Biochemist: The target is Fumarase D from Enterobacteriaceae: MTNKAKQDEELYQEMCRVVGKVVLEMRDLGQEPKHVVIAGLLRTSLANKNIKRSELTTQAMERVVKALAPTQ

The starting antibody Fv, numbered sequentially along each chain, is: VH: QVQLVQSGAEVKKPGASVKVSCKASGYTFQDFGLSWVRQAPGQGIEWMGWIFTFFGLANYAQKVQGRVTMTTDRSTSTAYMDLRSLRSDDTAVYYCARGGSSGRKIRKNNNGDQVWGQGTTVTVSS VL: DVVMTQSPLSLPVTLGQPASISCRSSQSPDKNDGNTNLNWFQQRPGQSPRRLIYKGSDRESGVPDRFSGSGSGTDFTLKISRVEAEDVGFYYCMQIYDLHYTFGGGTKVEIK

The predicted pose of the binder on its target:
């Protein structure tokens, strides 16, 4: 497995983790996890400079937003 | 044994701030969001907001928007609610709560039942 | 702003008799799994609130089947088929709409 292929797999796994976390947290709060709402919540979280997260998680969140709301 | 243990009672003057803590134990903190509510003496329940513990994203009730900040510290499994510019009508018992979750039985240490903190009395008086 | 109106505000009930609490909303709640996202909470004297009913009619684990929720649109009802002494306390409806929670004003259930 190449370094690029390993990096791509790590990013894909993190994207799945991001989607899973947001869906489960929304369900626990009684919210329906509609894809447009998920994209909006993640975009709002990304815009908050006070929230620290790894570069991998940030990239994954950005990719999930694009996947769920491609018109932007 | 899933628990939410809140900080102790506070007495404040108008214009001050209060920060209530909510320490979680018995489950994986970042797997559940948290809600904050309050209840003034002899009154009903009022929602303050909720926070996604993994994403650090909070959403606040309009009545307290601009005066409240909800945060988390994953390393101590603790949530915080900071209410500023206190007024006498902020006198209440403040609760943190974790909602229940179906389908989490795969993670044996994650109880699916709803959990409430014991409440924190905040008194605002001159 | 969503307004939730409960009635009655006070409900004295004889043990073993039914009780009915009404909740009306200015805004139809969001759906959750195709069901109206309307909840009912109980708060016994001196205790934290606990959820009894979610998604309009689903009972939480450990909630007796004498509690039932019904309704649609903007009108909702909590029924207790046979009131027991442990049912004394306050009851609140709560809806979820556009990521916001709104509680009703509460109904006090007491044994007369």
């Amino acid at each position: 497995m190449t370094n690029k292929a390993k990096q791509d797999e790590e990013l894909y796994q993190e994207m799945c983790r991001v989607v899973g976390k947001v869906v489960l947290e929304m369900r626990d709060l009684g919210q329906e996890p509609k894809h447009v709402v998920i994209a909006g919540l993640l975009r709002t979280s990304l815009a908050n400079k006070n929230i620290k997260r790894s570069e991998l998680t940030t990239q994954a969140m950005e990719r999930v937003v694009k996947a769920l709301a491609p018109t932007q | 044994q899933v628990q939410l243990v809140q900080s102790g009672a506070e007495v404040k003057k108008p214009g001050a701030s209060v920060k209530v803590s909510c320490k979680a134990s018995g489950y994986t903190f970042q797997d559940f969001g948290l809600s904050w509510v309050r209840q003034a003496p002899g009154q009903g329940i009022e929602w303050m907001g909720w926070i996604f513990t993994f994403f650090g994203l909070a959403n606040y009730a309009q009545k307290v928007q601009g005066r409240v900040t909800m945060t988390t510290d994953r390393s101590t499994s603790t949530a915080y609610m900071d209410l500023r510019s206190l007024r006498s009508d902020d006198t209440a018992v403040y609760y943190c709560a974790r909602g229940g979750s179906s389908g989490r039985k795969i993670r044996k240490n994650n109880n699916g039942d709803q959990v409430w903190g014991q409440g924190t009395t905040v008194t605002v008086s001159s | 702003d969503v307004v939730m109106t409960q009635s009655p505000l006070s409900l004295p009930v004889t043990l073993g008799q039914p009780a009915s609490i009404s909740c009306r909303s200015s805004q139809s709640p969001d759906k959750n799994d195709g069901n109206t996202n309307l909840n009912w909470f109980q708060q016994r004297p001196g205790q934290s609130p606990r959820r009894l009913i979610y998604k309009g009619s689903d009972r939480e684990s450990g909630v007796p089947d004498r509690f039932s929720g019904s309704g649609s649109g903007t009108d909702f009802t909590l029924k207790i088929s046979r009131v027991e002494a442990e049912d004394v306390g306050f009851y609140y409806c709560m809806q979820i709409y556009d990521l916001h929670y709104t509680f009703g004003g509460g109904t006090k259930v007491e044994i007369k």

Structural biologist: All structures and outcomes here are computed predictions, with nothing measured in a lab.

Biochemist: What does VH Leu57→Val do in CDR-H2?

Structural biologist: Computed binding goes up sharply, making this candidate the reference for comparison. Valine keeps leucine's contacts with target Leu41 and Thr44 and adds Ser45. The pose shifts, bringing VH Phe55 against target Leu41 and Ser45, although VH Phe32 leaves target Asp28. The shorter side chain may let the loop settle closer to the helix.

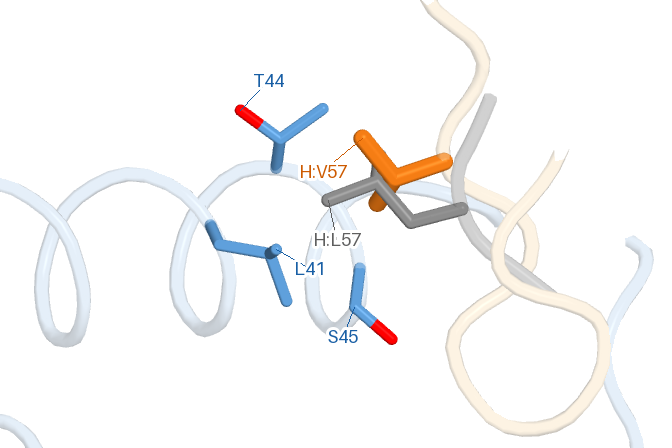
VH Leu57→Val beside target Leu41, Thr44 and Ser45, with the old side chain gray, the new one orange and the target blue. The close-ups each come from a single predicted structure, whose polar contacts are dashed; the text counts only contacts that most of the models share.

Biochemist: What about VH Phe52→Met with VL Asp30→Val and Asn37→Leu?

Structural biologist: It ranks about level, so the reference stays. In a shifted pose, VH Met52 keeps target Glu25 but trades Leu41 and Leu29 for Val22. In CDR-L1, VL Val30 loses contact with target Gly30, and VL Leu37 cannot make asparagine's hydrogen bond to the target Asp28 backbone. Gains and losses may cancel.

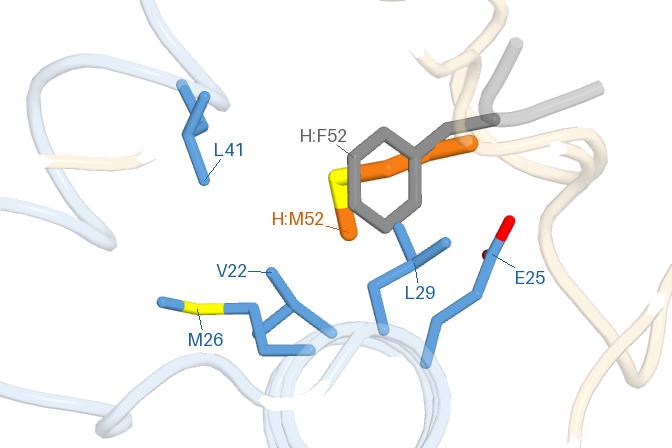
VH Phe52→Met among target Val22, Glu25, Met26, Leu29 and Leu41.

Biochemist: And VH Gly99→Phe, in CDR-H3?

Structural biologist: That candidate is inferior by the score. Neither residue steadily touches the target, so direct contacts don't explain it. Elsewhere, VH Phe55 stops resting on target Ser45, and VL Asp98 loses a backbone hydrogen bond with target Gly30.

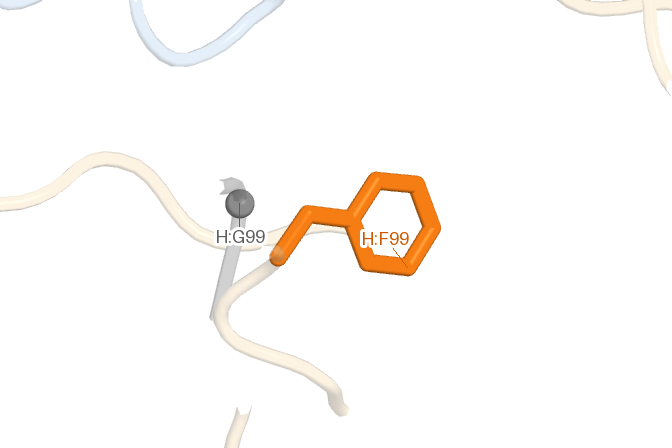
VH Gly99→Phe, with the old binder overlaid on the new pose and no target residue close enough to draw.

Biochemist: How do VH Arg104→Thr and VL Asn35→Leu fare together?

Structural biologist: Computed binding goes down. Threonine removes a positive charge near target Lys21 but finds no stable contact, while VL position 35 only grazes target Arg27 either way. VH Ser102 loses its hydrogen bonds to target Asp28, which may outweigh any relief from repulsion.

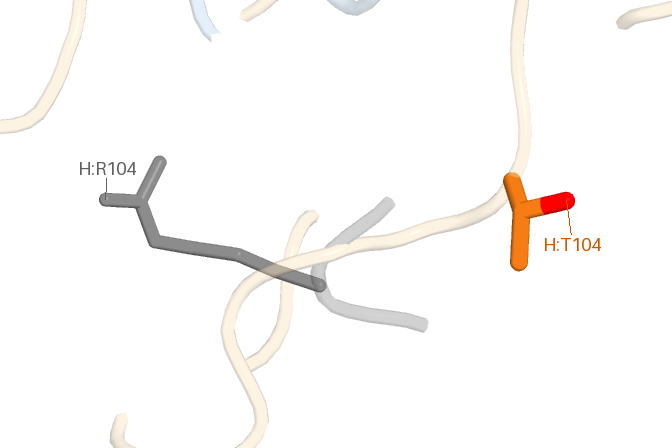
VH Arg104→Thr, with the old binder superimposed on the new pose and no target residue within drawing range.

Biochemist: Suppose the charge is reversed, with VH Arg104→Asp?

Structural biologist: It ranks lower. Aspartate replaces the like-charge encounter at target Lys21 with a salt bridge to target Arg27, but the pose moves and VH Ser102 again lets go of target Asp28. Both replacements share that loss, so arginine may help hold CDR-H3 in shape.

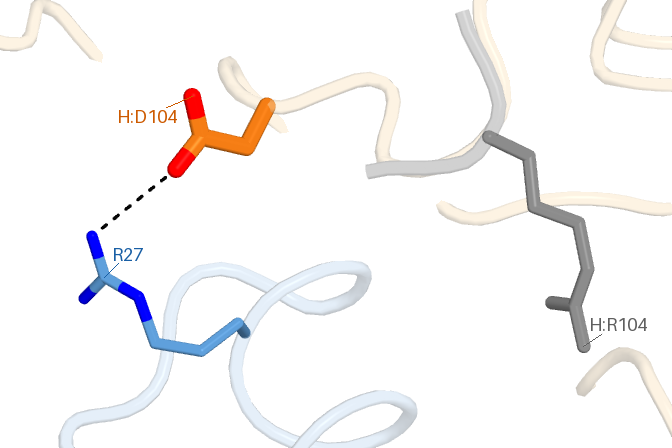
VH Arg104→Asp near target Arg27, with the old binder overlaid on the new pose.

Biochemist: What happens when VH Phe52→Met and Gly99→Phe are combined?

Structural biologist: Computed binding goes up, and both swaps enter the reference. Flexible, nonpolar VH Met52 keeps target Glu25 and Leu41 and exchanges Leu29 for Val22, while VH Phe99 just brushes target Asp28. As the pose shifts, VH Phe32 regains target Asp28 and the VH Gly33 backbone hydrogen-bonds to target Glu25. Neither earlier candidate carrying one of these swaps ranks higher than its reference, so they may depend on each other.

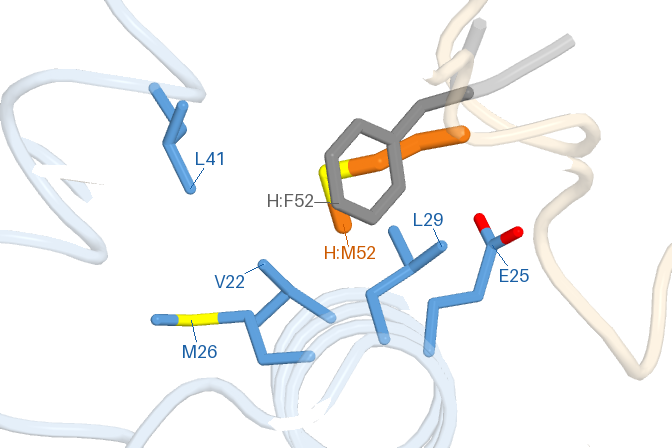
VH Phe52→Met with target Val22, Glu25, Met26, Leu29 and Leu41.

Biochemist: What does VH Met52→Lys do there?

Structural biologist: The candidate ranks far lower. Lysine still lies against target Glu25 and Leu41 and hydrogen-bonds to Gln31, but loses Val22. The VH Phe54 backbone also loses its bond to target Glu25. Burying a charge in this partly greasy patch probably costs more than the new bond returns.

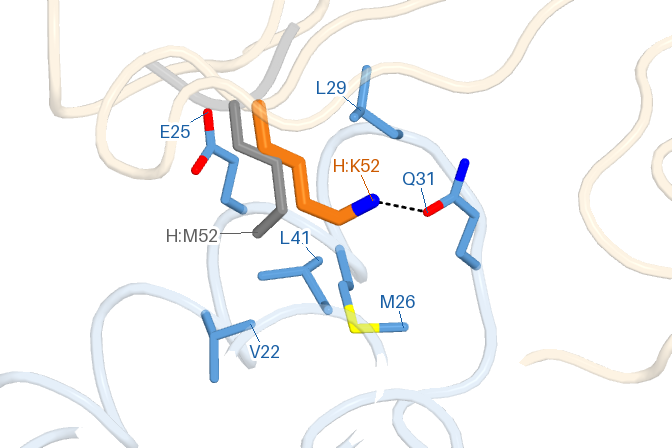
VH Met52→Lys amid target Val22, Glu25, Gln31 and Leu41.

Biochemist: How about VH Gly100→Ala with VL Asp33→Asn?

Structural biologist: Computed binding is essentially unchanged, and the reference stands. Like glycine, VH Ala100 only skims target Asp28. VL Asn33 gives up the salt bridge with target Arg27, but replaces a like-charge approach to target Glu32 with a backbone hydrogen bond, plausibly an even trade.

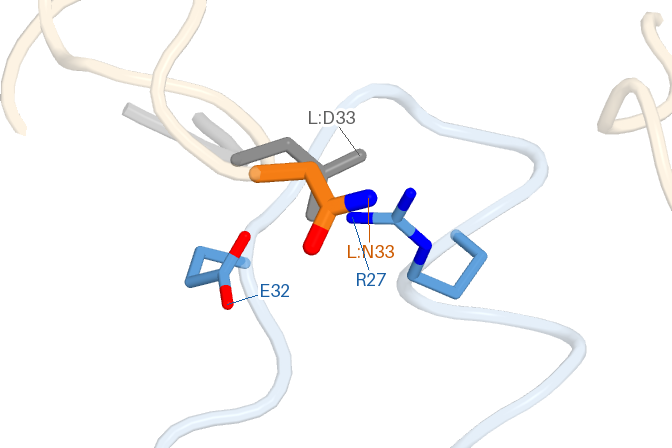
VL Asp33→Asn beside target Arg27 and Glu32.

Biochemist: What comes of VH Gly33→Arg, VH Asn111→Ile and VL Asn37→Leu?

Structural biologist: This candidate is superior by the score and becomes the reference. Where glycine offers only a backbone bond, VH Arg33 in CDR-H1 forms a salt bridge with target Glu25 and leans on Leu29. VL Leu37 exchanges a hydrogen bond to the target Gly30 backbone for nonpolar contact with that same Leu29. VH position 111 has no lasting contact before or after. The pose shifts, and the VH Gly56 backbone bonds to target Asn48. Charge pairing and covering the target leucine both look useful, but no swap can be credited alone.

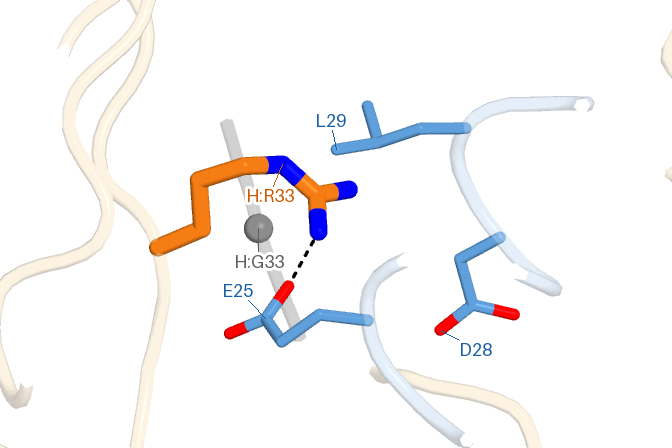
VH Gly33→Arg with target Glu25, Asp28 and Leu29.

Biochemist: And VH Ser102→Arg, VH Gly103→Ser and VL Leu99→Pro?

Structural biologist: Computed binding goes down steeply. VH Arg102 loses serine's hydrogen bonds to target Asp28, although the VH Ser103 backbone picks up a bond there. In CDR-L3, VL Pro99 loses both packing and backbone bonding with target Leu29, consistent with proline's missing amide hydrogen. The salt bridge from VL Asp33 to target Arg27 also disappears.

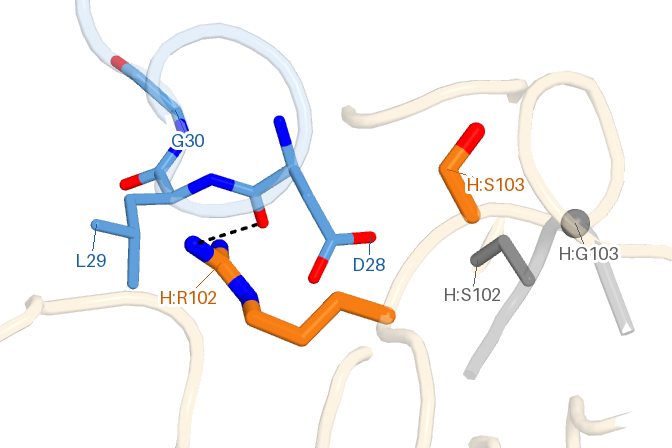
VH Ser102→Arg and Gly103→Ser near target Asp28, Leu29 and Gly30, with the old binder overlaid on the new pose.

Biochemist: What about VH Met52→Glu?

Structural biologist: It is far inferior by the score. Glutamate loses methionine's contact with target Leu41 and remains against Glu25, another acid. The pose moves, and neighboring VH Phe55, Gly56 and Val57 all lose contacts. With lysine also ranking far lower, this site seems to disfavor either charge.

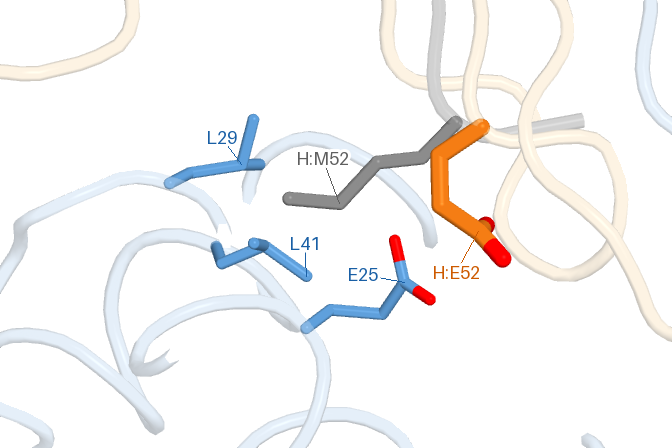
VH Met52→Glu beside target Glu25, Leu29 and Leu41.

Biochemist: Where do VH Arg33→Ala, VH Ser102→Arg and VL Asn35→Asp place the design?

Structural biologist: It ranks much lower. VH Ala33 still touches target Leu29 and makes backbone bonds, but the salt bridge with target Glu25 is gone. VH Arg102 leaves target Asp28 and sits near the similarly charged Arg27. VL Asp35 loses asparagine's packing and hydrogen bond with that target arginine. The pose shifts too, and any of these changes could contribute.

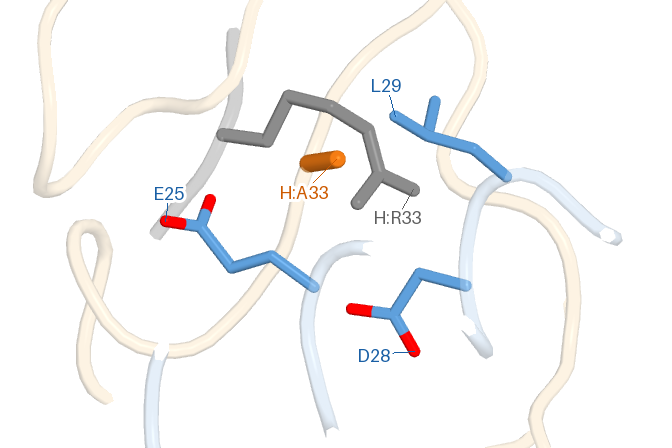
VH Arg33→Ala with target Glu25, Asp28 and Leu29.

Biochemist: What is the effect of VH Asp31→Trp and Phe54→Leu?

Structural biologist: Together they send computed binding down. VH Trp31 has a backbone hydrogen bond to target Lys21 in place of the salt bridge. VH Leu54 still touches that lysine but no longer reaches target Arg17. An acid and a broad aromatic ring may suit these long, basic side chains better.

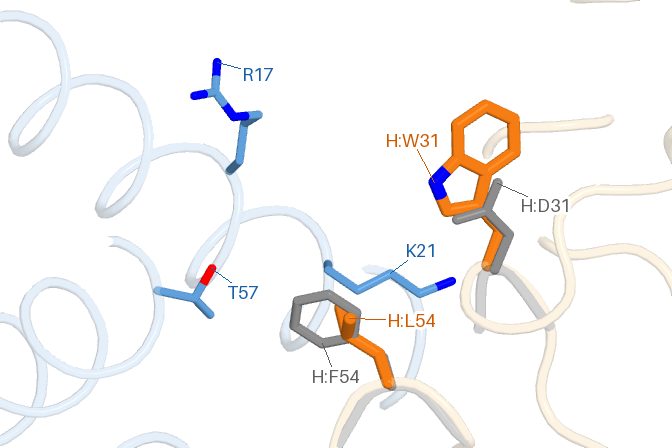
VH Phe54→Leu and Asp31→Trp near target Arg17, Lys21 and Thr57.

Biochemist: And VH Asp31→His, Arg33→Asn and Phe55→Arg?

Structural biologist: By the score, that candidate is greatly inferior. Its pose is too uncertain for new contacts to be described. The swaps remove the salt-bridge partners of target Lys21 and Glu25, along with the ring nestled among target Val18, Val22, Leu41 and Leu42. Arginine probably suits that nonpolar patch poorly, though its effect isn't isolated.

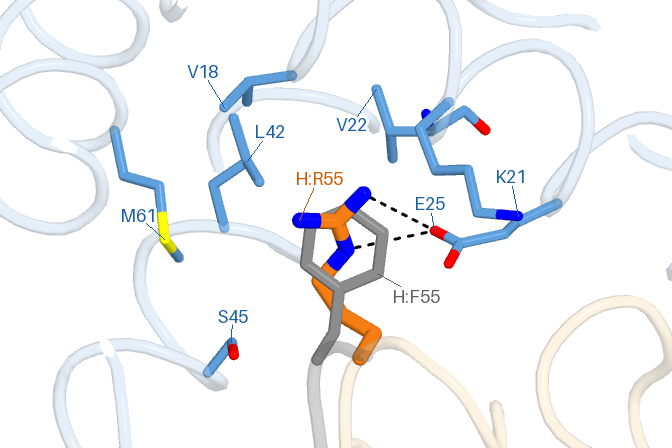
VH Phe55→Arg with target Val18, Lys21, Val22, Glu25, Leu42, Ser45 and Met61.

Biochemist: What does VL Leu99→Val do?

Structural biologist: It ranks about the same, leaving the reference in place. Valine preserves the backbone hydrogen bond with target Leu29 and the packing against Leu29 and Gln31, so a smaller nonpolar side chain appears sufficient.

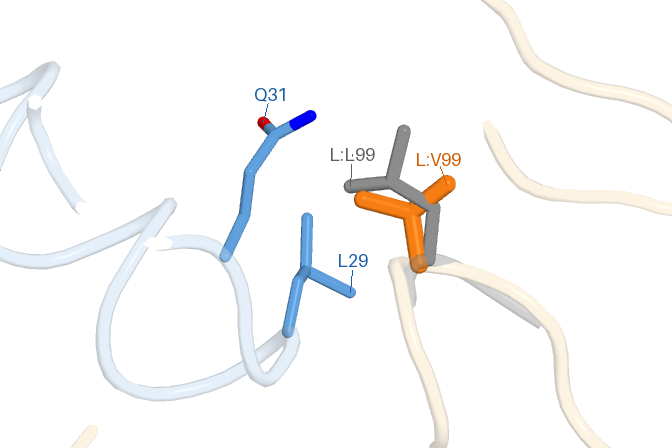
VL Leu99→Val beside target Leu29 and Gln31.

Biochemist: Which design ranks highest overall?

Structural biologist: The one carrying VH Gly33→Arg, Phe52→Met, Leu57→Val, Gly99→Phe and Asn111→Ile, plus VL Asn37→Leu. It ranks far higher than the start, and its interface is confidently predicted: VH: QVQLVQSGAEVKKPGASVKVSCKASGYTFQDFRLSWVRQAPGQGIEWMGWIMTFFGVANYAQKVQGRVTMTTDRSTSTAYMDLRSLRSDDTAVYYCARFGSSGRKIRKNNIGDQVWGQGTTVTVSS VL: DVVMTQSPLSLPVTLGQPASISCRSSQSPDKNDGNTLLNWFQQRPGQSPRRLIYKGSDRESGVPDRFSGSGSGTDFTLKISRVEAEDVGFYYCMQIYDLHYTFGGGTKVEIK

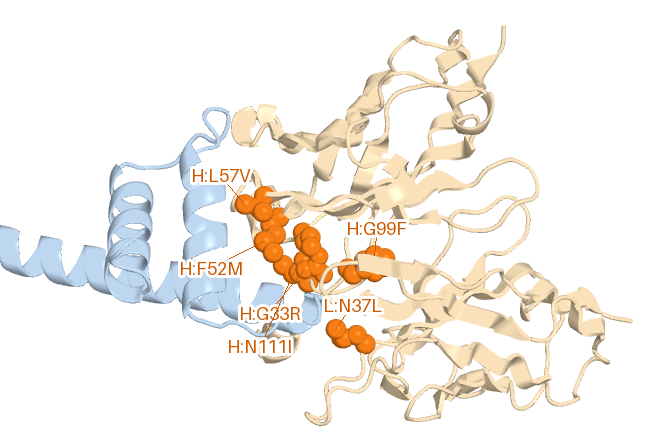
The whole final complex, with the target pale blue, the binder pale orange and side chains that differ from the start as orange spheres.

Biochemist: So what does this target want from a binder?

Structural biologist: The predictions favor a nonpolar CDR-H2 against the target's helices, with methionine at VH 52, aromatic rings at VH 54 and 55, and compact valine at VH 57. That valine is the only gain traced to a single swap, while the methionine's gain comes paired with VH Phe99.

They also favor complementary polar partners: VH Asp31 for target Lys21, VH Arg33 for target Glu25, and VH Ser102 for target Asp28. Nonpolar and aromatic side chains from VH Trp50 and VL Leu37, Ile96, Leu99 and Tyr101 surround target Leu29, with valine serving about equally at VL 99. Much of this rests on contacts and grouped swaps.

The predictions argue against a charge at VH 52 and against threonine or aspartate at VH 104. Less certainly, because other swaps accompany them, they disfavor arginine at VH 55 or 102 and proline at VL 99.